Student: The target is the HTH marR-type domain-containing protein from Thermodesulfobacteriota: MEIGEKVIAVLFRASETIKKDLDLTYKNYGLTFSQYNVLRILNNSKNGQNTVSNTSKIMLVSSSNITGLTQRLEKNGLILRKQDPGDERITVLEITPKGSRILKNIQDSHLSKINIYLKHFPSQKQRELLEDLKLVYRDVRKK

The starting design is a 64-residue minibinder: SAKAIEAKSAYELFMFIGSLTGEEEAFEAANSAMEVAKEAEELSDEEFERLMDDLDARLERLTR

Computed backbone of the complex, before any changes:
């Protein structure tokens, strides 16, 4: 293999392996990717709350699909449903303290794993790698 | 189609960024990328490039 072919082969394999390894963090809590992302959205929302309508727009799913997607989360005490005080037709989702704690544990696990993956690269080398990969991505997209 | 594949790849990238950071901008960019993917066969090359350039600008902001 030419050196460029070696670079691409290792990049592809490393990225695939890293994604699978990071996916284990939320899966170990019994969460799907979509359920995990609902929690992420709520946790970053004001007061840990967002409407079903806004959450469905962000997640690119229907409001009825949000209900099914969040049923396990609600049953396990990770979110609450309530009605907007100003309009009973509006359903609000809120992350609970238990849900926030699980998210923090997942985020801490993500950071720990990423630090291990990159342990041989000081910050300056990580910045250089980021910029080099951005150039590769740009050229792949522009062909 | 090649345009649809490219736009779906951007969708996956922005969803991954959103899953790491929780930033609403990342999830909104993923939504925009999926809309581009759905319309890809209807877009001219010029229109598609313009929309993808907008997504590239969002990626640059999110990875600053």
């Amino acid at each position: 293999m030419e050196i460029g072919e070696k670079v691409i082969a290792v990049l592809f394999r490393a990225s695939e392996t890293i994604k699978k390894d990071l996916d284990l963090t939320y899966k170990n809590y019994g969460l799907t990717f979509s359920q995990y992302n609902v929690l992420r959205i709520l946790n970053n929302s004001k007061n840990g709350q967002n409407t079903v309508s806004n959450t469905s727009k962000i997640m690119l799913v229907s409001s009825s699909n949000i209900t099914g997607l969040t049923q396990r989360l609600e049953k396990n005490g990770l979110i609450l449903r309530k009605q907007d005080p100003g309009d009973e037709r509006i359903t609000v989702l809120e992350i609970t303290p238990k849900g926030s704690r699980i998210l923090k544990n997942i985020q801490d696990s993500h950071l720990s794993k990423i630090n291990i993956y990159l342990k041989h690269f000081p910050s300056q080398k990580q910045r250089e790698l980021l910029e080099d990969l951005k150039l590769v991505y740009r050229d792949v997209r522009k062909k | 189609s090649a345009k649809a594949i490219e736009a779906k790849s951007a969708y996956e990238l922005f969803m991954f960024i959103g899953s790491l950071t929780g930033e609403e901008e990342a999830f909104e960019a993923a939504n925009s990328a999926m809309e581009v993917a759905k319309e890809a066969e209807e877009l001219s090359d010029e229109e598609f490039e313009r929309l993808m350039d907008d997504l590239d600008a969002r990626l640059e902001r999110l990875t600053r």

How does it sit?

Tutor: All structures and binding outcomes here come from computation, not measurement. The binder has three helices. In the first, M15, F16 and S19 meet target F33, L22 and Y36, while the backbone from S19 to G22 hydrogen-bonds to target Y36, R40 and N44. The second lies along target N37, I41, I58 and L60. The third rests against target Y137, with acidic residues pairing with target K134, R141 and K142.

Student: The opening round is T21S+E24I. Binder T21 makes backbone hydrogen bonds to target R40 and N44, and E24 touches target I58. Does this variant enhance binding?

Tutor: Yes, it is predicted to, and it becomes the current lead. S21 keeps the R40 bond, while I24 contacts N44 and I58. Isoleucine plausibly suits that greasy neighbor better than a carboxylate, though both substitutions arrive together.

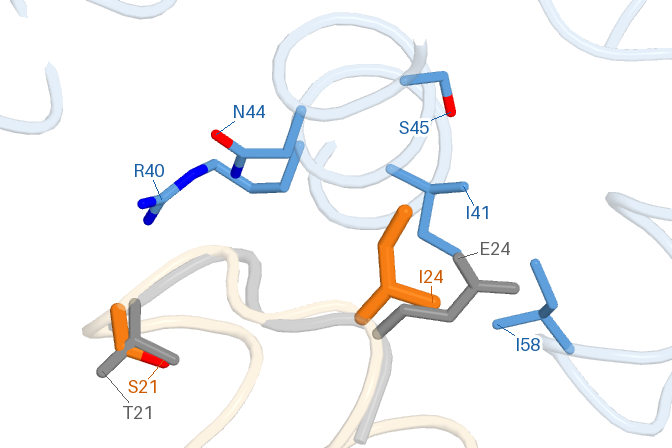
T21S+E24I near target R40, N44 and I58, with old side chains gray, new ones orange and target residues blue. These views use one predicted model apiece and draw its polar contacts as dashes; a bond that most other predictions lack is treated as absent in the text.

Student: Binder N31 hydrogen-bonds to the backbone of target K57 and touches L60. Explain what N31K does.

Tutor: It greatly impairs predicted binding, leaving no reliable pose. A long, charged lysine may not fit where the compact amide does.

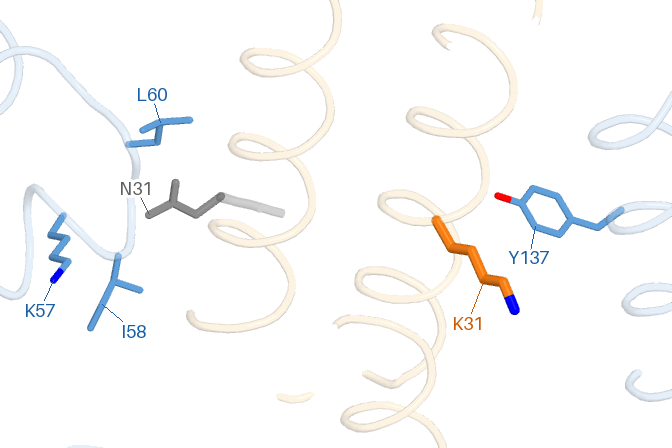
N31K overlaid on the earlier pose, near target K57, I58 and L60.

Student: Binder E6 forms a salt bridge with target R141, and G18 grazes target R40. Does E6K+G18Q compromise binding relative to the current lead?

Tutor: Yes, severely in the prediction, and the binder's placement becomes uncertain. Lysine could repel R141, or glutamine could crowd R40.

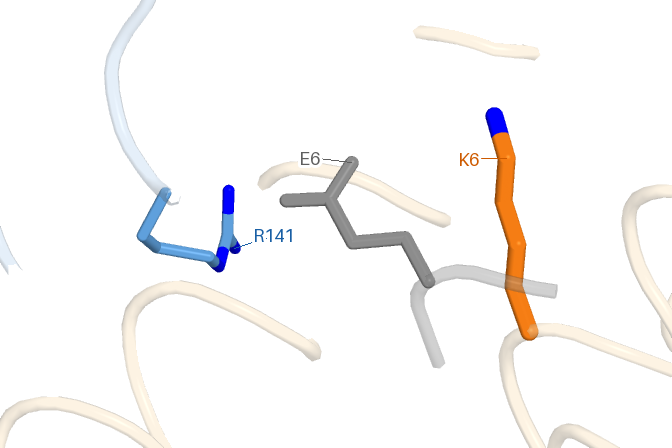
E6K beside target R141.

Student: Binder S19 touches target F33 and Y36, with backbone bonds to Y36 and R40, while K38 has no stable partner. What happens if we go with S19A+K38L?

Tutor: Predicted binding gets much weaker, with no dependable pose. Alanine keeps the backbone groups, so the old contacts don't readily explain this, and either substitution could be responsible.

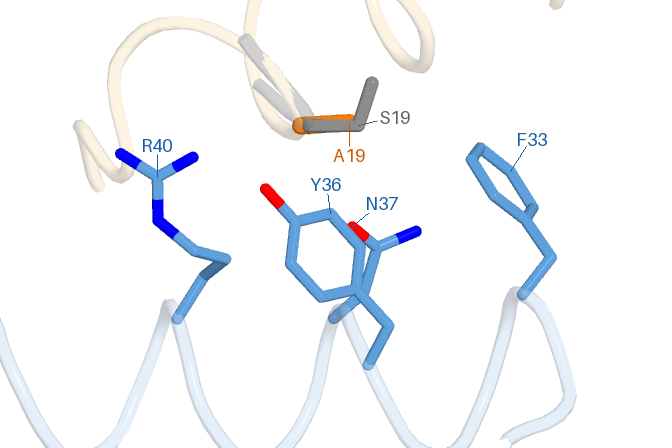
S19A overlaid on the earlier pose, near target F33, Y36 and R40.

Student: The backbone of binder L20 bonds to target R40, and E23 brushes target N44. What's the binding outcome of L20N+E23M?

Tutor: A large predicted reduction. The binder sits differently, and neither new residue keeps a contact. Perhaps the substitutions disturb the turn that presents the backbone to R40.

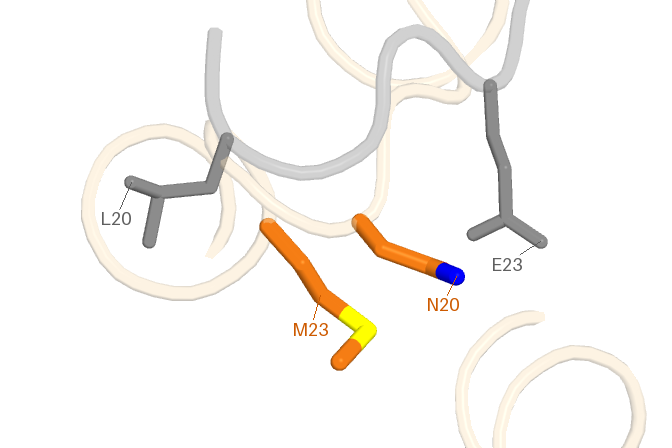
L20N+E23M, with the old binder overlaid on the new pose and no target residue close enough to draw.

Student: Binder S21 bonds to target R40 through its backbone, and D45 has no regular contact. Say what S21T+D45E does to the interaction.

Tutor: Nothing notable; the predicted interaction holds, and the current lead stays. T21 keeps the bond, and E45 finds no partner. Since restoring threonine seems harmless, I24 probably accounts for the opening round's gain.

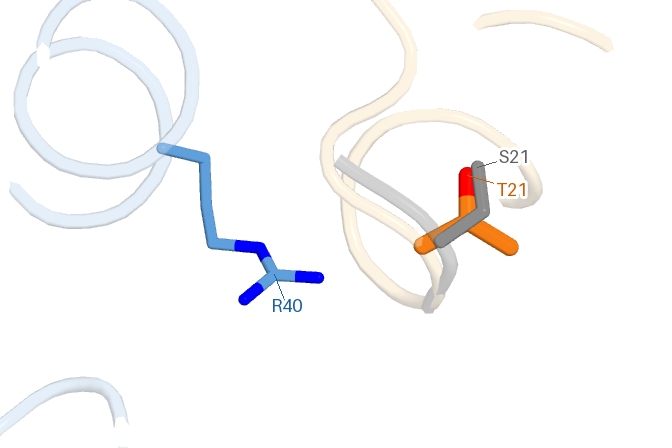
S21T beside target R40.

Student: Binder E6 and M52 both touch target R141, E6 with a salt bridge. Does E6L+M52P enhance binding?

Tutor: No, it reduces predicted binding. L6 touches R141 without pairing charges, P52 hardly reaches it, and binder L59 loses target Y137. The missing charge, a proline distorting the third helix, or both could be responsible.

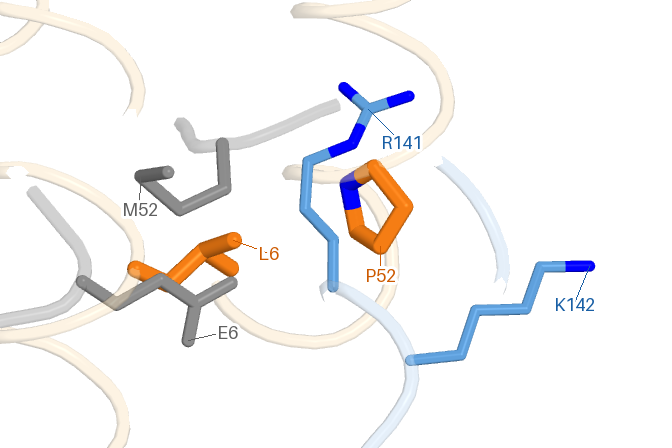
E6L+M52P near target R141 and K142.

Student: Binder F27 rests against target N37, I41 and I58. Explain what F27M does.

Tutor: It impairs binding in the prediction. M27 keeps I41 and I58 but loses N37, and binder L20 loses its bond to target R40. A flexible chain probably fills this space less well than a ring.

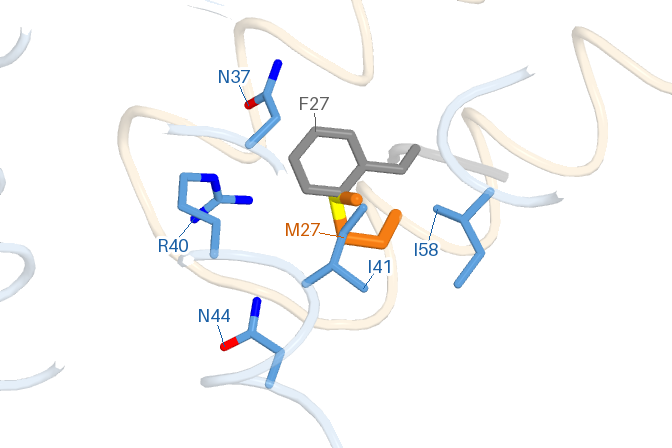
F27M among target N37, R40, I41 and I58.

Student: Take that same F27, along with binder D53, which forms a salt bridge with target R141. Does F27Y+D53L compromise binding?

Tutor: No, it's a predicted improvement and becomes the current lead. Y27 keeps the ring's contacts, reaches target R40 and hydrogen-bonds to N37. L53 only skims R141, so that salt bridge seems dispensable. The pair doesn't reveal which substitution helps.

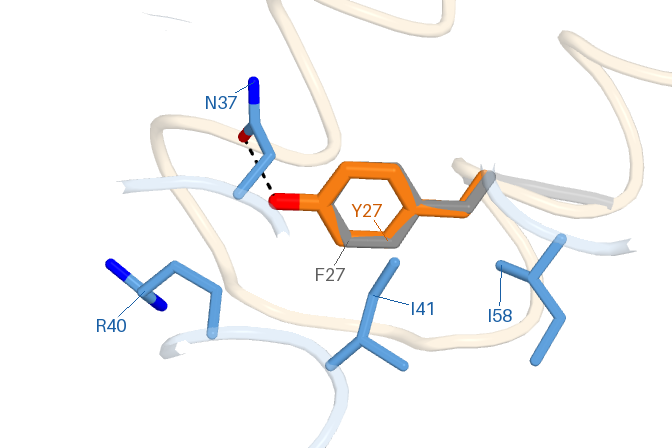
F27Y among target N37, R40, I41 and I58.

Student: Binder L13 leans on target Y137. What happens if we go with L13G?

Tutor: Predicted binding improves, making this the current lead. G13 has no lasting contact, but binder D56 gains a hydrogen bond to Y137, and E6 a salt bridge to target K143. E6 loses its packing against target R141, and S19 its backbone bond to target R40. Glycine usually destabilizes helices, but removing bulk here may let the neighbors settle more favorably.

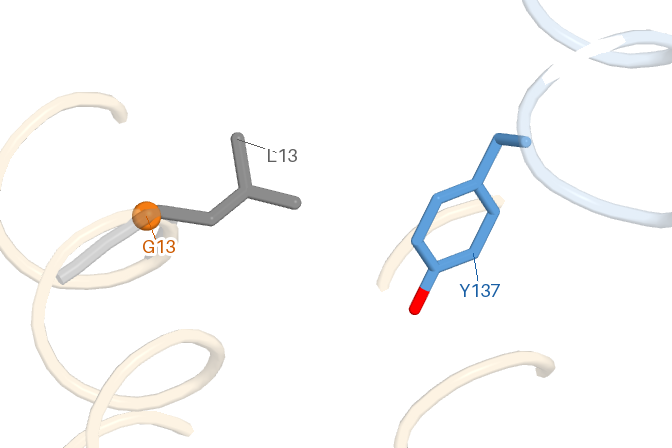
L13G beside target Y137.

Student: Binder N31 sits against target L60. What's the outcome of N31I?

Tutor: A steep predicted reduction, with no trustworthy pose. Since both lysine and isoleucine fare badly, the site may need asparagine's particular size and polarity, despite the hydrophobic neighbor.

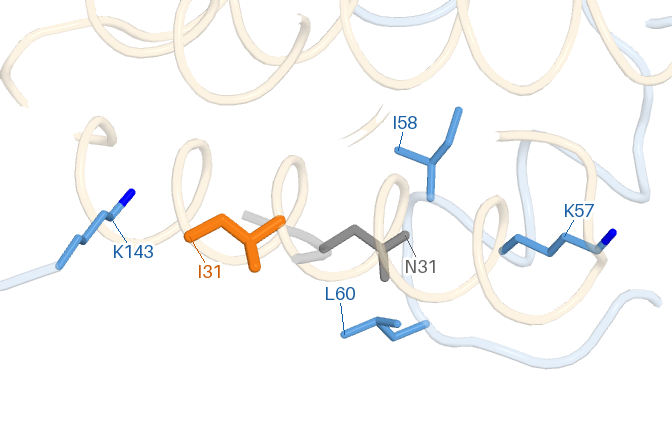
N31I near target K57, I58 and L60.

Student: Binder G18 lightly touches target N37 and R40. Y27 hydrogen-bonds to N37 and contacts target R40, I41 and I58. Say what G18R+Y27Q does to the interaction.

Tutor: It is predicted to loosen it. Both new residues hydrogen-bond to N37, but Q27 loses R40 and I41, and R18, despite a backbone bond to R40, brings like charges together. Binder N31 gains a bond to target I58's backbone, while binder S19, L20 and I24 each lose contact with a partner. The new bonds apparently cannot offset lost packing and repulsion.

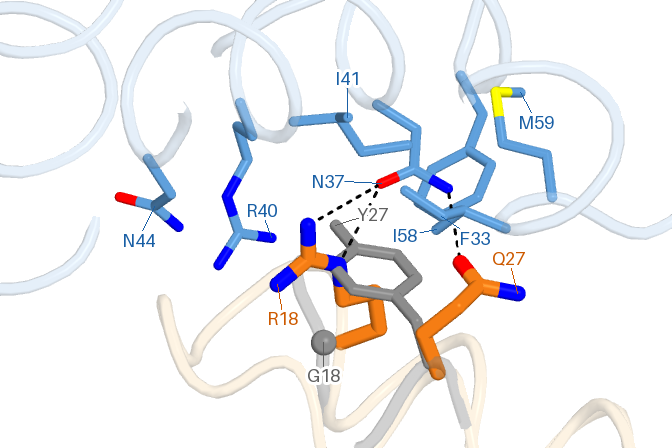
G18R+Y27Q near target N37, R40, I41 and I58.

Student: Binder N31 meets target L60, and L53 skims target R141. Does N31L+L53F enhance binding?

Tutor: No, predicted binding falls sharply, and no clear pose emerges. That fits the other replacements of N31, although F53 could contribute.

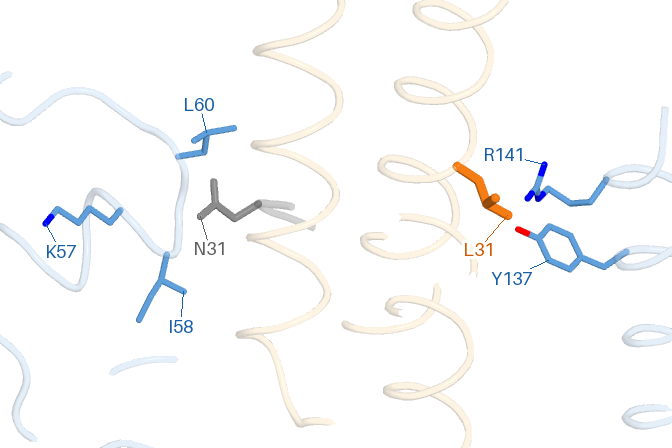
N31L overlaid on the earlier pose, near target K57, I58 and L60.

Student: Binder Y27 has its hydrogen bond to target N37 and its ring against R40, I41 and I58. Explain what Y27F does.

Tutor: It leaves predicted binding about unchanged, so the current lead keeps tyrosine. F27 touches N37, I41 and I58 without the hydrogen bond. Binder S19 regains its bond to target R40, while I24 loses target I41. The ring seems to matter more than the hydroxyl, so the earlier gain cannot simply be credited to tyrosine.

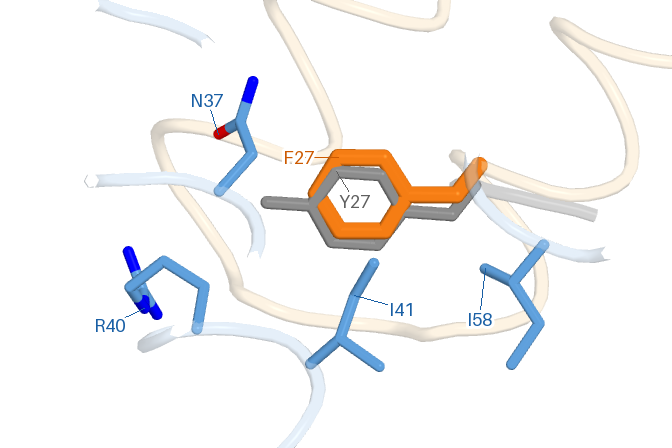
Y27F among target N37, R40, I41 and I58.

Student: Binder K38 just brushes target L60. Does K38Y compromise binding?

Tutor: Yes, heavily in the prediction, which settles on no firm pose. So faint a contact doesn't explain that. It does suggest that K38L may have contributed to the earlier loss alongside S19A.

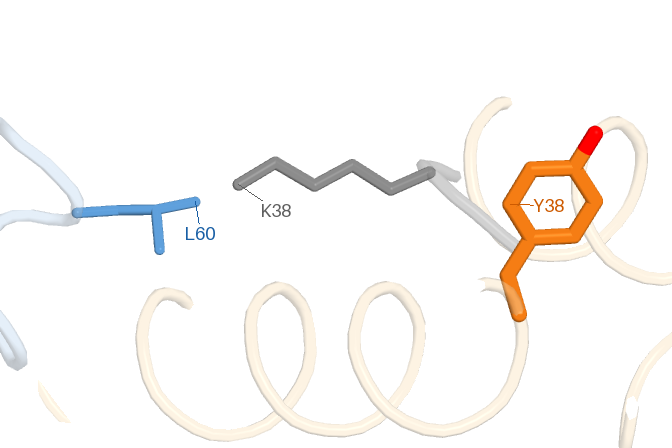
K38Y overlaid on the earlier pose, beside target L60.

Student: Binder G22 makes a backbone bond to target N44, and R64 grazes target K134. What happens if we go with G22F+R64N?

Tutor: Predicted binding gets far weaker, and the pose is unresolved. Glycine allows turn shapes that phenylalanine resists, which makes G22F the likelier cause, though it isn't isolated.

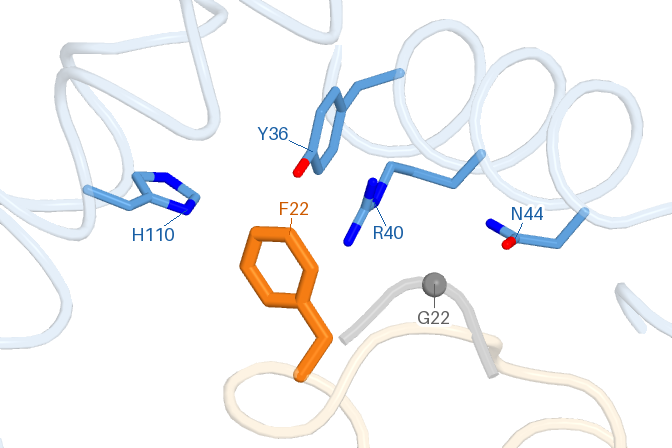
G22F overlaid on the earlier pose, near target Y36, R40, N44 and H110.

Student: Binder M34 lies against target L60, and L53 skims target R141. What's the outcome of M34L+L53F?

Tutor: A large predicted reduction, without a convincing pose. Branched leucine may fit L60 poorly, but L53F appears in another much weaker variant too, so the cause stays open.

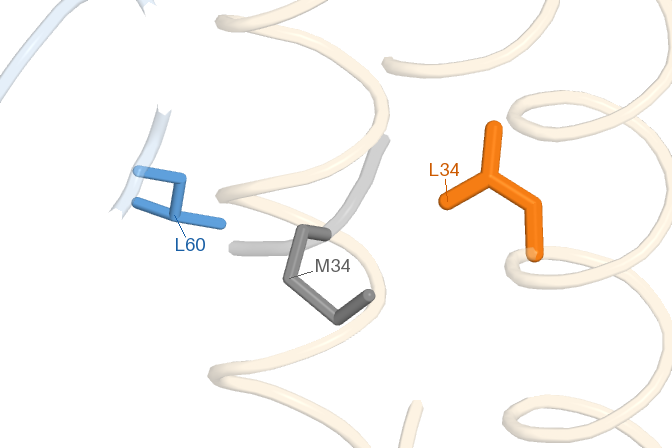
M34L overlaid on the earlier pose, beside target L60.

Student: Which design is best overall?

Tutor: The one carrying L13G+T21S+E24I+F27Y+D53L. It has a confidently modelled interface and far better predicted binding than the start.

Its sequence is: SAKAIEAKSAYEGFMFIGSLSGEIEAYEAANSAMEVAKEAEELSDEEFERLMLDLDARLERLTR

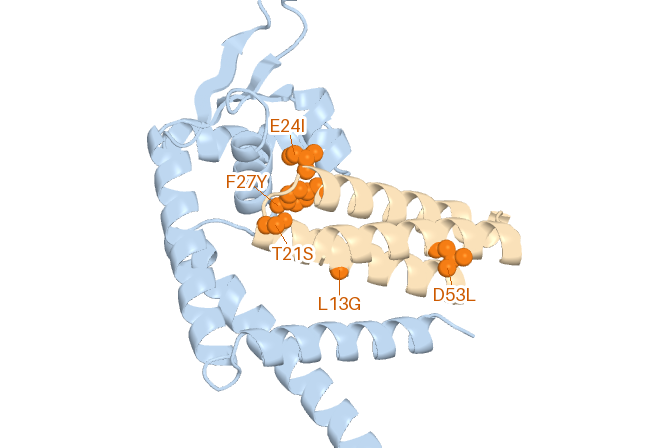
The final complex, with the target pale blue, the binder pale orange and side chains that differ from the start as orange spheres.

Student: So what does this target want from a binder?

Tutor: The predictions favor an aromatic ring at binder position 27, against target N37, I41 and I58, and probably a hydrophobic residue at 24 beside I41 and N44. They favor keeping the stretch from S19 to G22, whose backbone bonds to target Y36, R40 and N44, with serine or threonine at 21. Binder M15 and F16 cover target F33 and L22, though neither is varied here.

Near target L60, they favor keeping binder N31, K38 and, less certainly, M34. Around the target's basic K134, R141 and K143, the best design has acidic E6, E49, D56 and E60. Glycine is preferred to leucine at binder 13, with D56 and L59 engaging target Y137.

The predictions argue against losing the ring at 27 or replacing N31 or K38. With less certainty, since these come in pairs, they also disfavor removing the acid at 6, bulk at 18 or 22, proline in the third helix and phenylalanine at 53.